# Shaping a minibinder against a MarR family regulator

The target is a DNA-binding transcriptional regulator of the MarR family, from Pseudomonadota. Its binding site spans helices and neighbouring strands and loops, with many arginines around a largely uncharged patch.

Target sequence: MTEPKLSPAFPAGPISSEIARDCLFTRTRQLSRFLTAIYDDAFRPFGINAPQFSLLVLIVDLGPLTRSDLGRSNQHDRSTLTRNLQPLIAQGWVEETREAGDRRIRLLSLTERGNALLREAASAWQAAQARAKAQLGEHGARALMELAGTLPRRAG

The starting design is a 67-residue minibinder: PWWSHYGLSDSELRRAARDPEFAEELRRRFRAALRALGEIDDDEDDEELADEIFEALLEDFIPEHLA

Backbone model:
Amino acid sequence: MTEPKLSPAFPAGPISSEIARDCLFTRTRQLSRFLTAIYDDAFRPFGINAPQFSLLVLIVDLGPLTRSDLGRSNQHDRSTLTRNLQPLIAQGWVEETREAGDRRIRLLSLTERGNALLREAASAWQAAQARAKAQLGEHGARALMELAGTLPRRAG
Amino acid sequence: PWWSHYGLSDSELRRAARDPEFAEELRRRFRAALRALGEIDDDEDDEELADEIFEALLEDFIPEHLA
């Protein structure tokens, strides 16, 4: 396949239009915002947003675990993690308790109320999945999942 | 808001973001609230965690909370 000829004479106006239309970075961020809105909308009756739902799922899947372990899995710095995590603790969905064998270790896990929240929100997640797939189309959804599977992924 | 669970109000946090002496008072109240709810103990590591949570919360009230 022959690569297109790159020219230093690309006009500034046509280049800015090309970037606005064709930039993979811009389109990926647009897609991310679009999908996030679908899931945030679905989770609004439960008082959580899509990042918080994802965090609850991570804690169930990987936990019990420390804040440090969760931060690594979620690829957030400690301050960002704390902002997302503390509301879940305050609402009584997540608890942080000392390990019996080493009191310096604090482990995160879901409370019974947190597990109940995930169960109640499962149908909302299913509805958001269906809406997302409908908007992406069968081929679009499959391509997205295949691409994500070939890249480093966050758990959950 | 989740911080109301710990006895903090939006107006107090906005004031604390601009007044270091009040921020210190509010930090002490936040530690006490966490302790009373059993979320931290009286040791130094737990007080550091409480301060970390408070700092992260206070950052949300530096002008961008209203945006």

Every structure and outcome here is computed, and none is measured. At the start, the binder's first helix rests on the target's Q86, P87 and A90, an acidic loop faces target R98 and R106, and the fourth helix runs past target R67, R78, T82 and R83. Each trial alters the best design so far and is compared with it.

## Trial 1

Q: What does L49->A do?

A: It gives a poorer predicted binder. Leucine in the fourth helix packs against target R67, while the alanine variant cannot be placed reliably. Alanine is probably too short to cover the arginine's hydrocarbon stem.

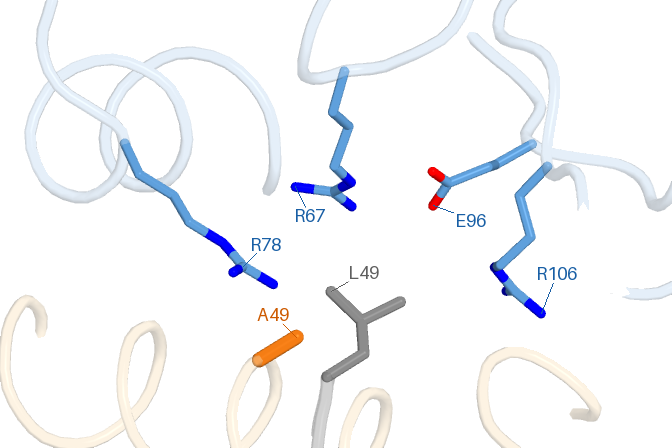
L49->A near target R67, R78, E96 and R106, with the old side chain gray, the new one orange and target residues blue. Dashes in these pictures mark polar contacts in a single prediction; only those that persist from model to model count as bonds in the text.

## Trial 2

Q: How does E39->Q + A56->L fare?

A: The pair makes a better predicted binder and is carried forward. In the loop, Q39 keeps the backbone hydrogen bond to target R106 and adds packing on target I89. In the fourth helix, A56 touches only target T82, whereas leucine also reaches S79 and R83, with a backbone hydrogen bond to R83. Broader packing plausibly helps, but neither substitution can be credited alone.

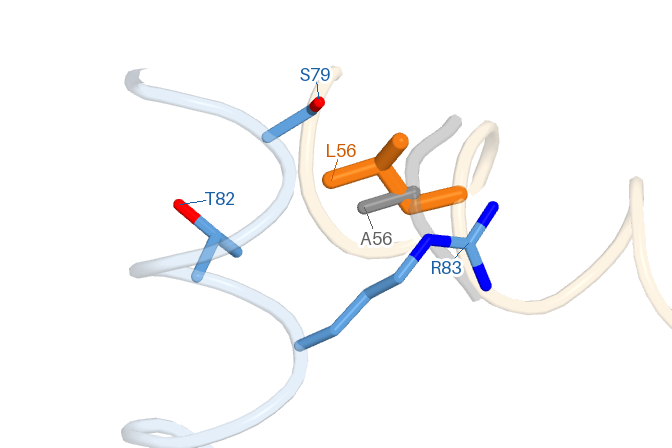
A56->L beside target S79, T82 and R83.

## Trial 3

Q: What follows from Q39->R + E52->K?

A: A far poorer predicted binder, with no dependable placement. Q39 lies against target I89, and E52, in the fourth helix, forms a salt bridge with target R78. Added positive charge probably clashes with this arginine-rich surface, though either substitution could be responsible.

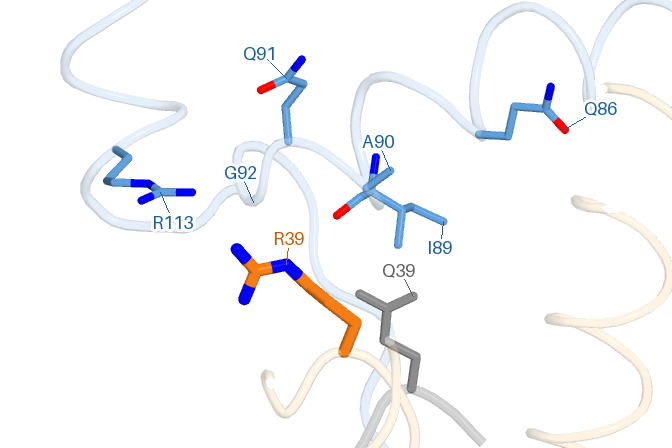
Q39->R near target Q86, I89, A90 and R113.

## Trial 4

Q: And I53->M + E59->H, both in the fourth helix?

A: This is a much poorer predicted binder, and its docking is uncertain. I53 packs on target Q86, and E59 pairs with target R83. Methionine is more flexible and histidine lacks the negative charge, so either could loosen the helix's hold.

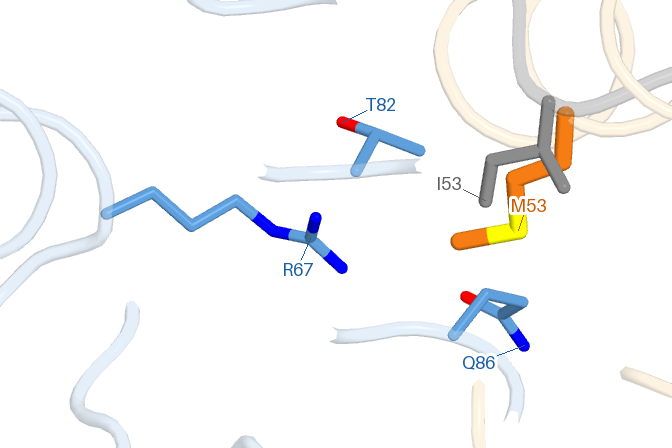
I53->M among target R67, T82 and Q86.

## Trial 5

Q: What happens with Y6->L in the first helix?

A: The design becomes a far poorer predicted binder. Tyrosine hydrogen-bonds to target Q86 and packs on A90; with leucine, no convincing complex emerges. Leucine has neither ring nor hydroxyl, and both may matter.

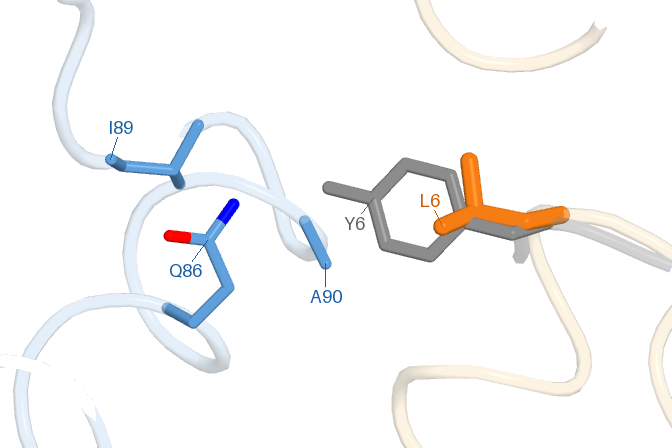
Y6->L near target Q86, I89 and A90.

## Trial 6

Q: What comes of Q39->N?

A: A poorer predicted binder. Glutamine packs on target I89 and bonds through the backbone to R106, while asparagine only grazes I89. The hydrogen bond from binder Y6 to target Q86 also goes. The same amide on a shorter stalk apparently falls short.

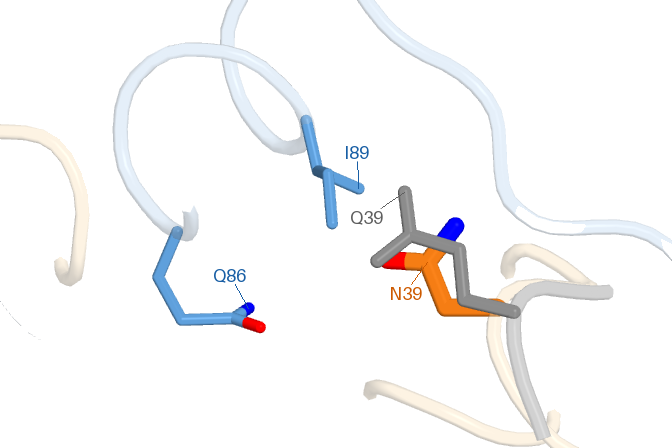
Q39->N beside target Q86 and I89.

## Trial 7

Q: How does H5->T in the first helix turn out?

A: It yields a better predicted binder and is kept. Histidine packs on target A90 and hydrogen-bonds to Q91; threonine retains only the packing. The contacts do not explain the gain.

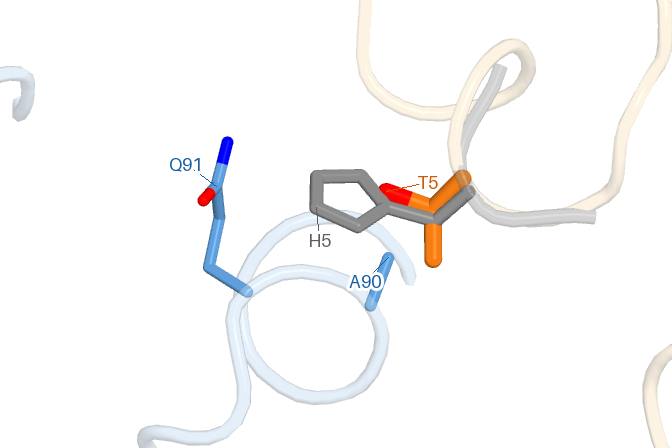
H5->T beside target A90 and Q91.

## Trial 8

Q: What about L34->M in the third helix?

A: The variant is a comparable predicted binder, so leucine stays. Both side chains merely brush target Q86, suggesting that this position is peripheral to the interface.

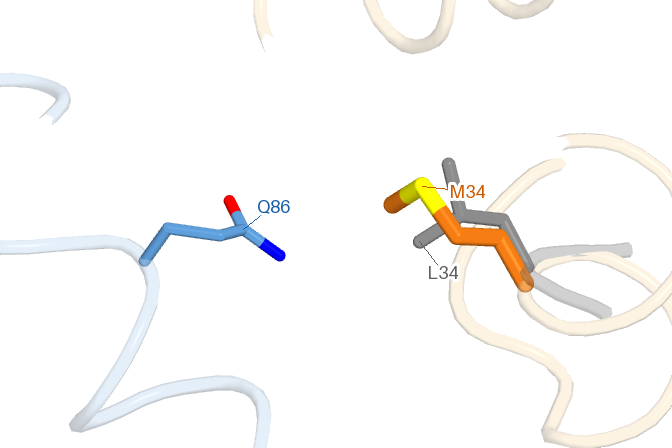
L34->M near target Q86.

## Trial 9

Q: Where does Q39->M lead?

A: To a much poorer predicted binder. Glutamine rests on target I89, but the methionine variant finds no trustworthy position. The two are similar in length, which hints that the polar amide matters as well as reach.

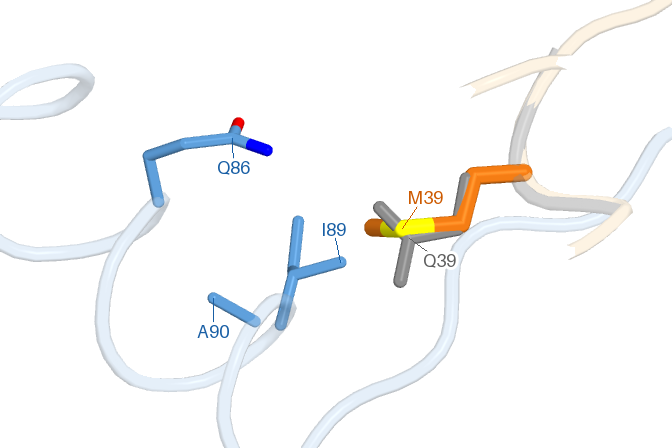
Q39->M laid onto the earlier design's pose, near target Q86, I89 and A90.

## Trial 10

Q: What is the effect of Q39->P + L56->E?

A: The result is a far poorer predicted binder, with an unresolved binding mode. Q39 packs on target I89, and L56 covers target S79, T82 and R83. Proline may distort the loop, and glutamate may put charge where nonpolar packing fits, but their effects cannot be separated.

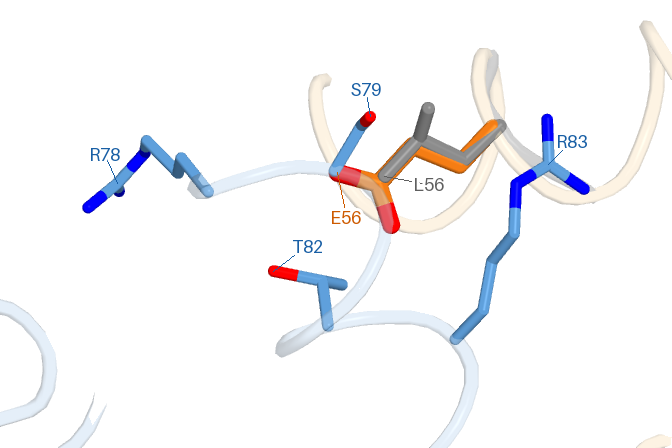
L56->E laid onto the earlier design's pose, near target R78, S79, T82 and R83.

## Trial 11

Q: How does D41->N + D46->E compare?

A: It is a poorer predicted binder. Loop residue D41 forms salt bridges with target R98 and R103, whereas asparagine hardly meets R98. In the fourth helix, E46 preserves aspartate's bridges to target R98 and R106 and adds packing on R98. The lost charge is a plausible cause, though it is not tested alone.

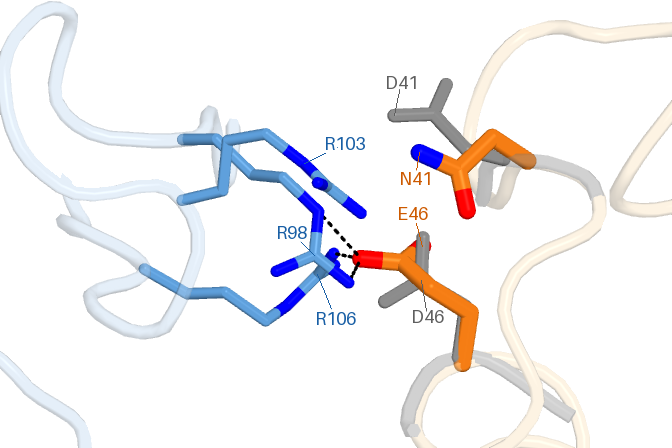
D41->N + D46->E facing target R98, R103 and R106.

## Trial 12

Q: What does W2->L + D41->N produce?

A: A far poorer predicted binder that cannot be positioned with confidence. W2, in the first helix, spreads across target Q86, P87 and A90, and D41 pairs with target R98 and R103. Losing the broad ring may compound the loss of charge.

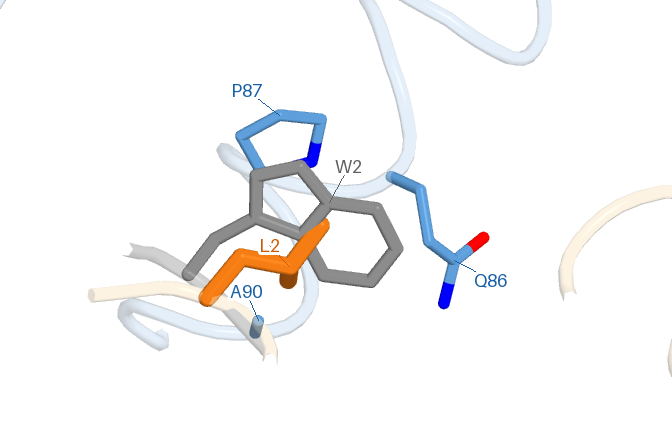
W2->L beside target Q86, P87 and A90.

## Trial 13

Q: What happens with Q39->W?

A: This variant is a much poorer predicted binder. Glutamine's packing on target I89 gives way to an uncertain arrangement of the chains. As with asparagine and methionine, tryptophan seems to miss glutamine's combination of slim reach and polar tip.

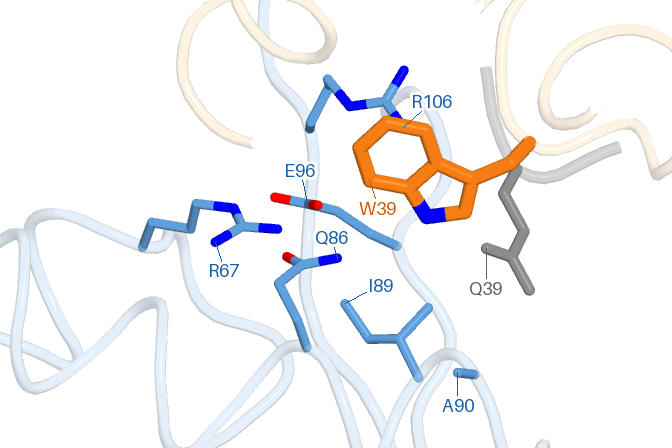
Q39->W near target R67, Q86, I89, A90, E96 and R106.

## Trial 14

Q: And L56->I?

A: It is about as good a predicted binder, and leucine remains. Isoleucine covers the same target residues, S79, T82 and R83, without the backbone hydrogen bond to R83, while binder I53 gains packing on target T82. Either branched nonpolar side chain appears to fill this spot.

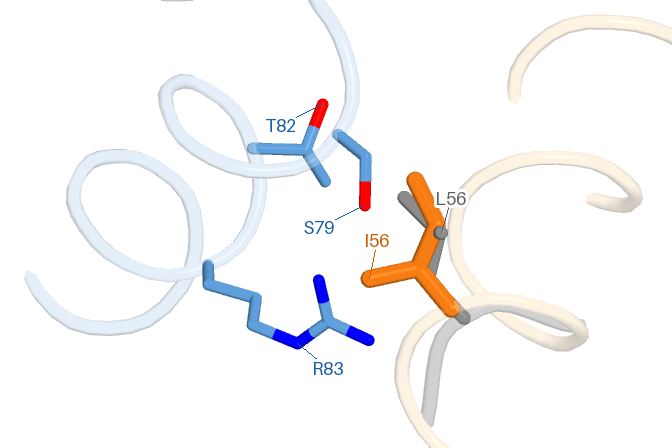
L56->I against target S79, T82 and R83.

## Trial 15

Q: What comes of D46->T?

A: A better predicted binder, which becomes the best design so far. Aspartate's salt bridges to target R98 and R106 give way to threonine packing on R106. Meanwhile, binder D43 gains packing on target R98, and binder D45 forms a salt bridge with it. Neighbouring acids may take over the charge pairing, freeing position 46 to pack.

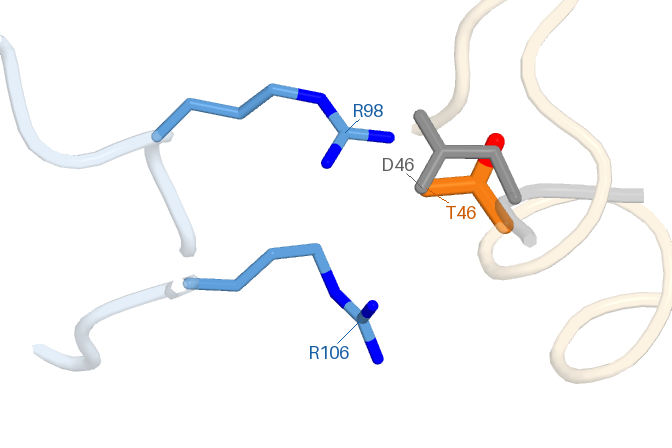
D46->T beside target R98 and R106.

## Trial 16

Q: How does Y6->I fare?

A: It makes a far poorer predicted binder. Tyrosine engages target Q86 and A90, but isoleucine holds no lasting contact. Binder T5 leaves target A90, and binder Q39 trades its hydrogen bond to the target's I89 backbone for one to Q86. Together with the leucine result, this suggests that tyrosine anchors the region in a way aliphatic side chains cannot.

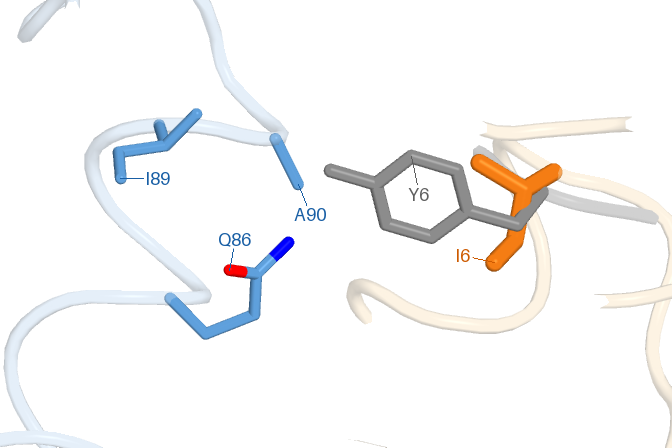
Y6->I near target Q86, I89 and A90.

## Trial 17

Q: What does L49->Y bring?

A: A poorer predicted binder. Tyrosine keeps leucine's packing on target R67 and adds hydrogen bonds to R67 and Q86. These contacts do not account for the decline, although the larger ring may fit less comfortably.

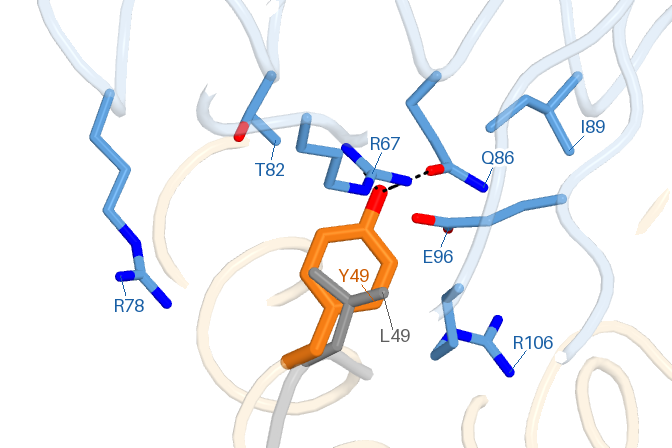
L49->Y among target R67, R78, T82, Q86 and R106.

## Trial 18

Q: What follows from L49->K?

A: The lysine variant is a poorer predicted binder. It packs on target R67 as leucine does, but brings a positive charge close to the arginine's own, so repulsion is likely. Taken with alanine and tyrosine, it points to a preference for a medium-sized nonpolar side chain.

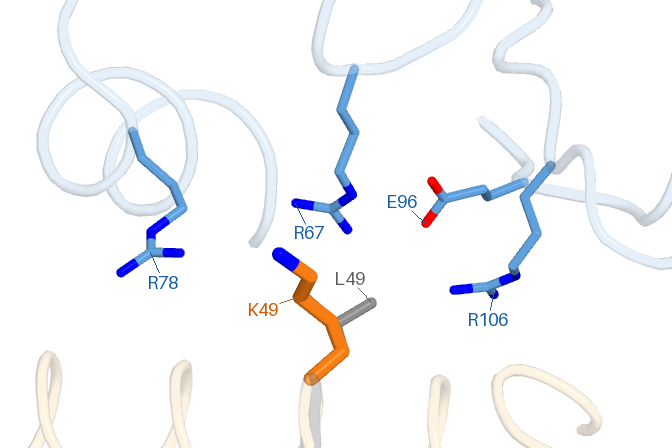
L49->K near target R67, R78, E96 and R106.

## What this target wants

The best design overall comes from trial 15 and carries H5->T + E39->Q + D46->T + A56->L. It is a far better predicted binder than the start, with a confidently modelled interface.

Final sequence: PWWSTYGLSDSELRRAARDPEFAEELRRRFRAALRALGQIDDDEDTEELADEIFELLLEDFIPEHLA

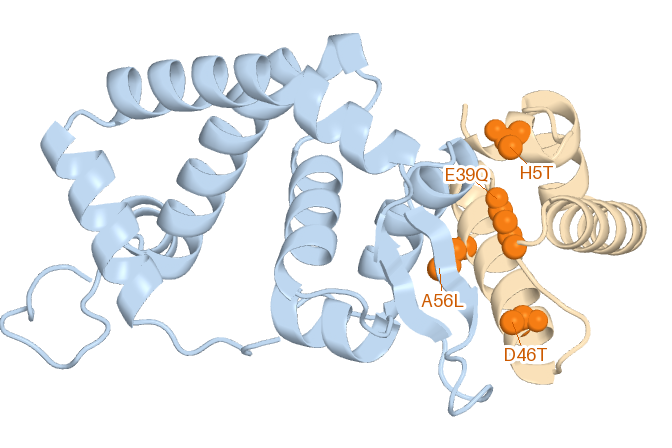
The final complex, with the target pale blue, the binder pale orange and side chains that differ from the start as orange spheres.

On the target's Q86, P87 and A90, the predictions favor binder Y6, with T5 and the broad ring of W2 alongside. At binder position 39 they favor glutamine, which packs on target I89 and hydrogen-bonds to its backbone. Along the fourth helix, they favor threonine at 46 against target R106, leucine at 49 against R67, and leucine or isoleucine at 56 over S79, T82 and R83, with I53 resting on target Q86.

Acids meet the surrounding arginines: binder D41, D43 and D45 serve target R98, R103 and R106, binder E52 meets target R78, and binder E59 and D60 meet target R83. These acids, like W2 and I53, are changed only in pairs of substitutions or not at all, so their individual worth is less certain.

The predictions disfavor positive charge near the arginines, aliphatic replacements for Y6, and shorter, bulkier or nonpolar replacements for Q39. They also caution against adding polar contacts for their own sake, since threonine at binder positions 5 and 46 gives up such contacts and still makes a better predicted binder.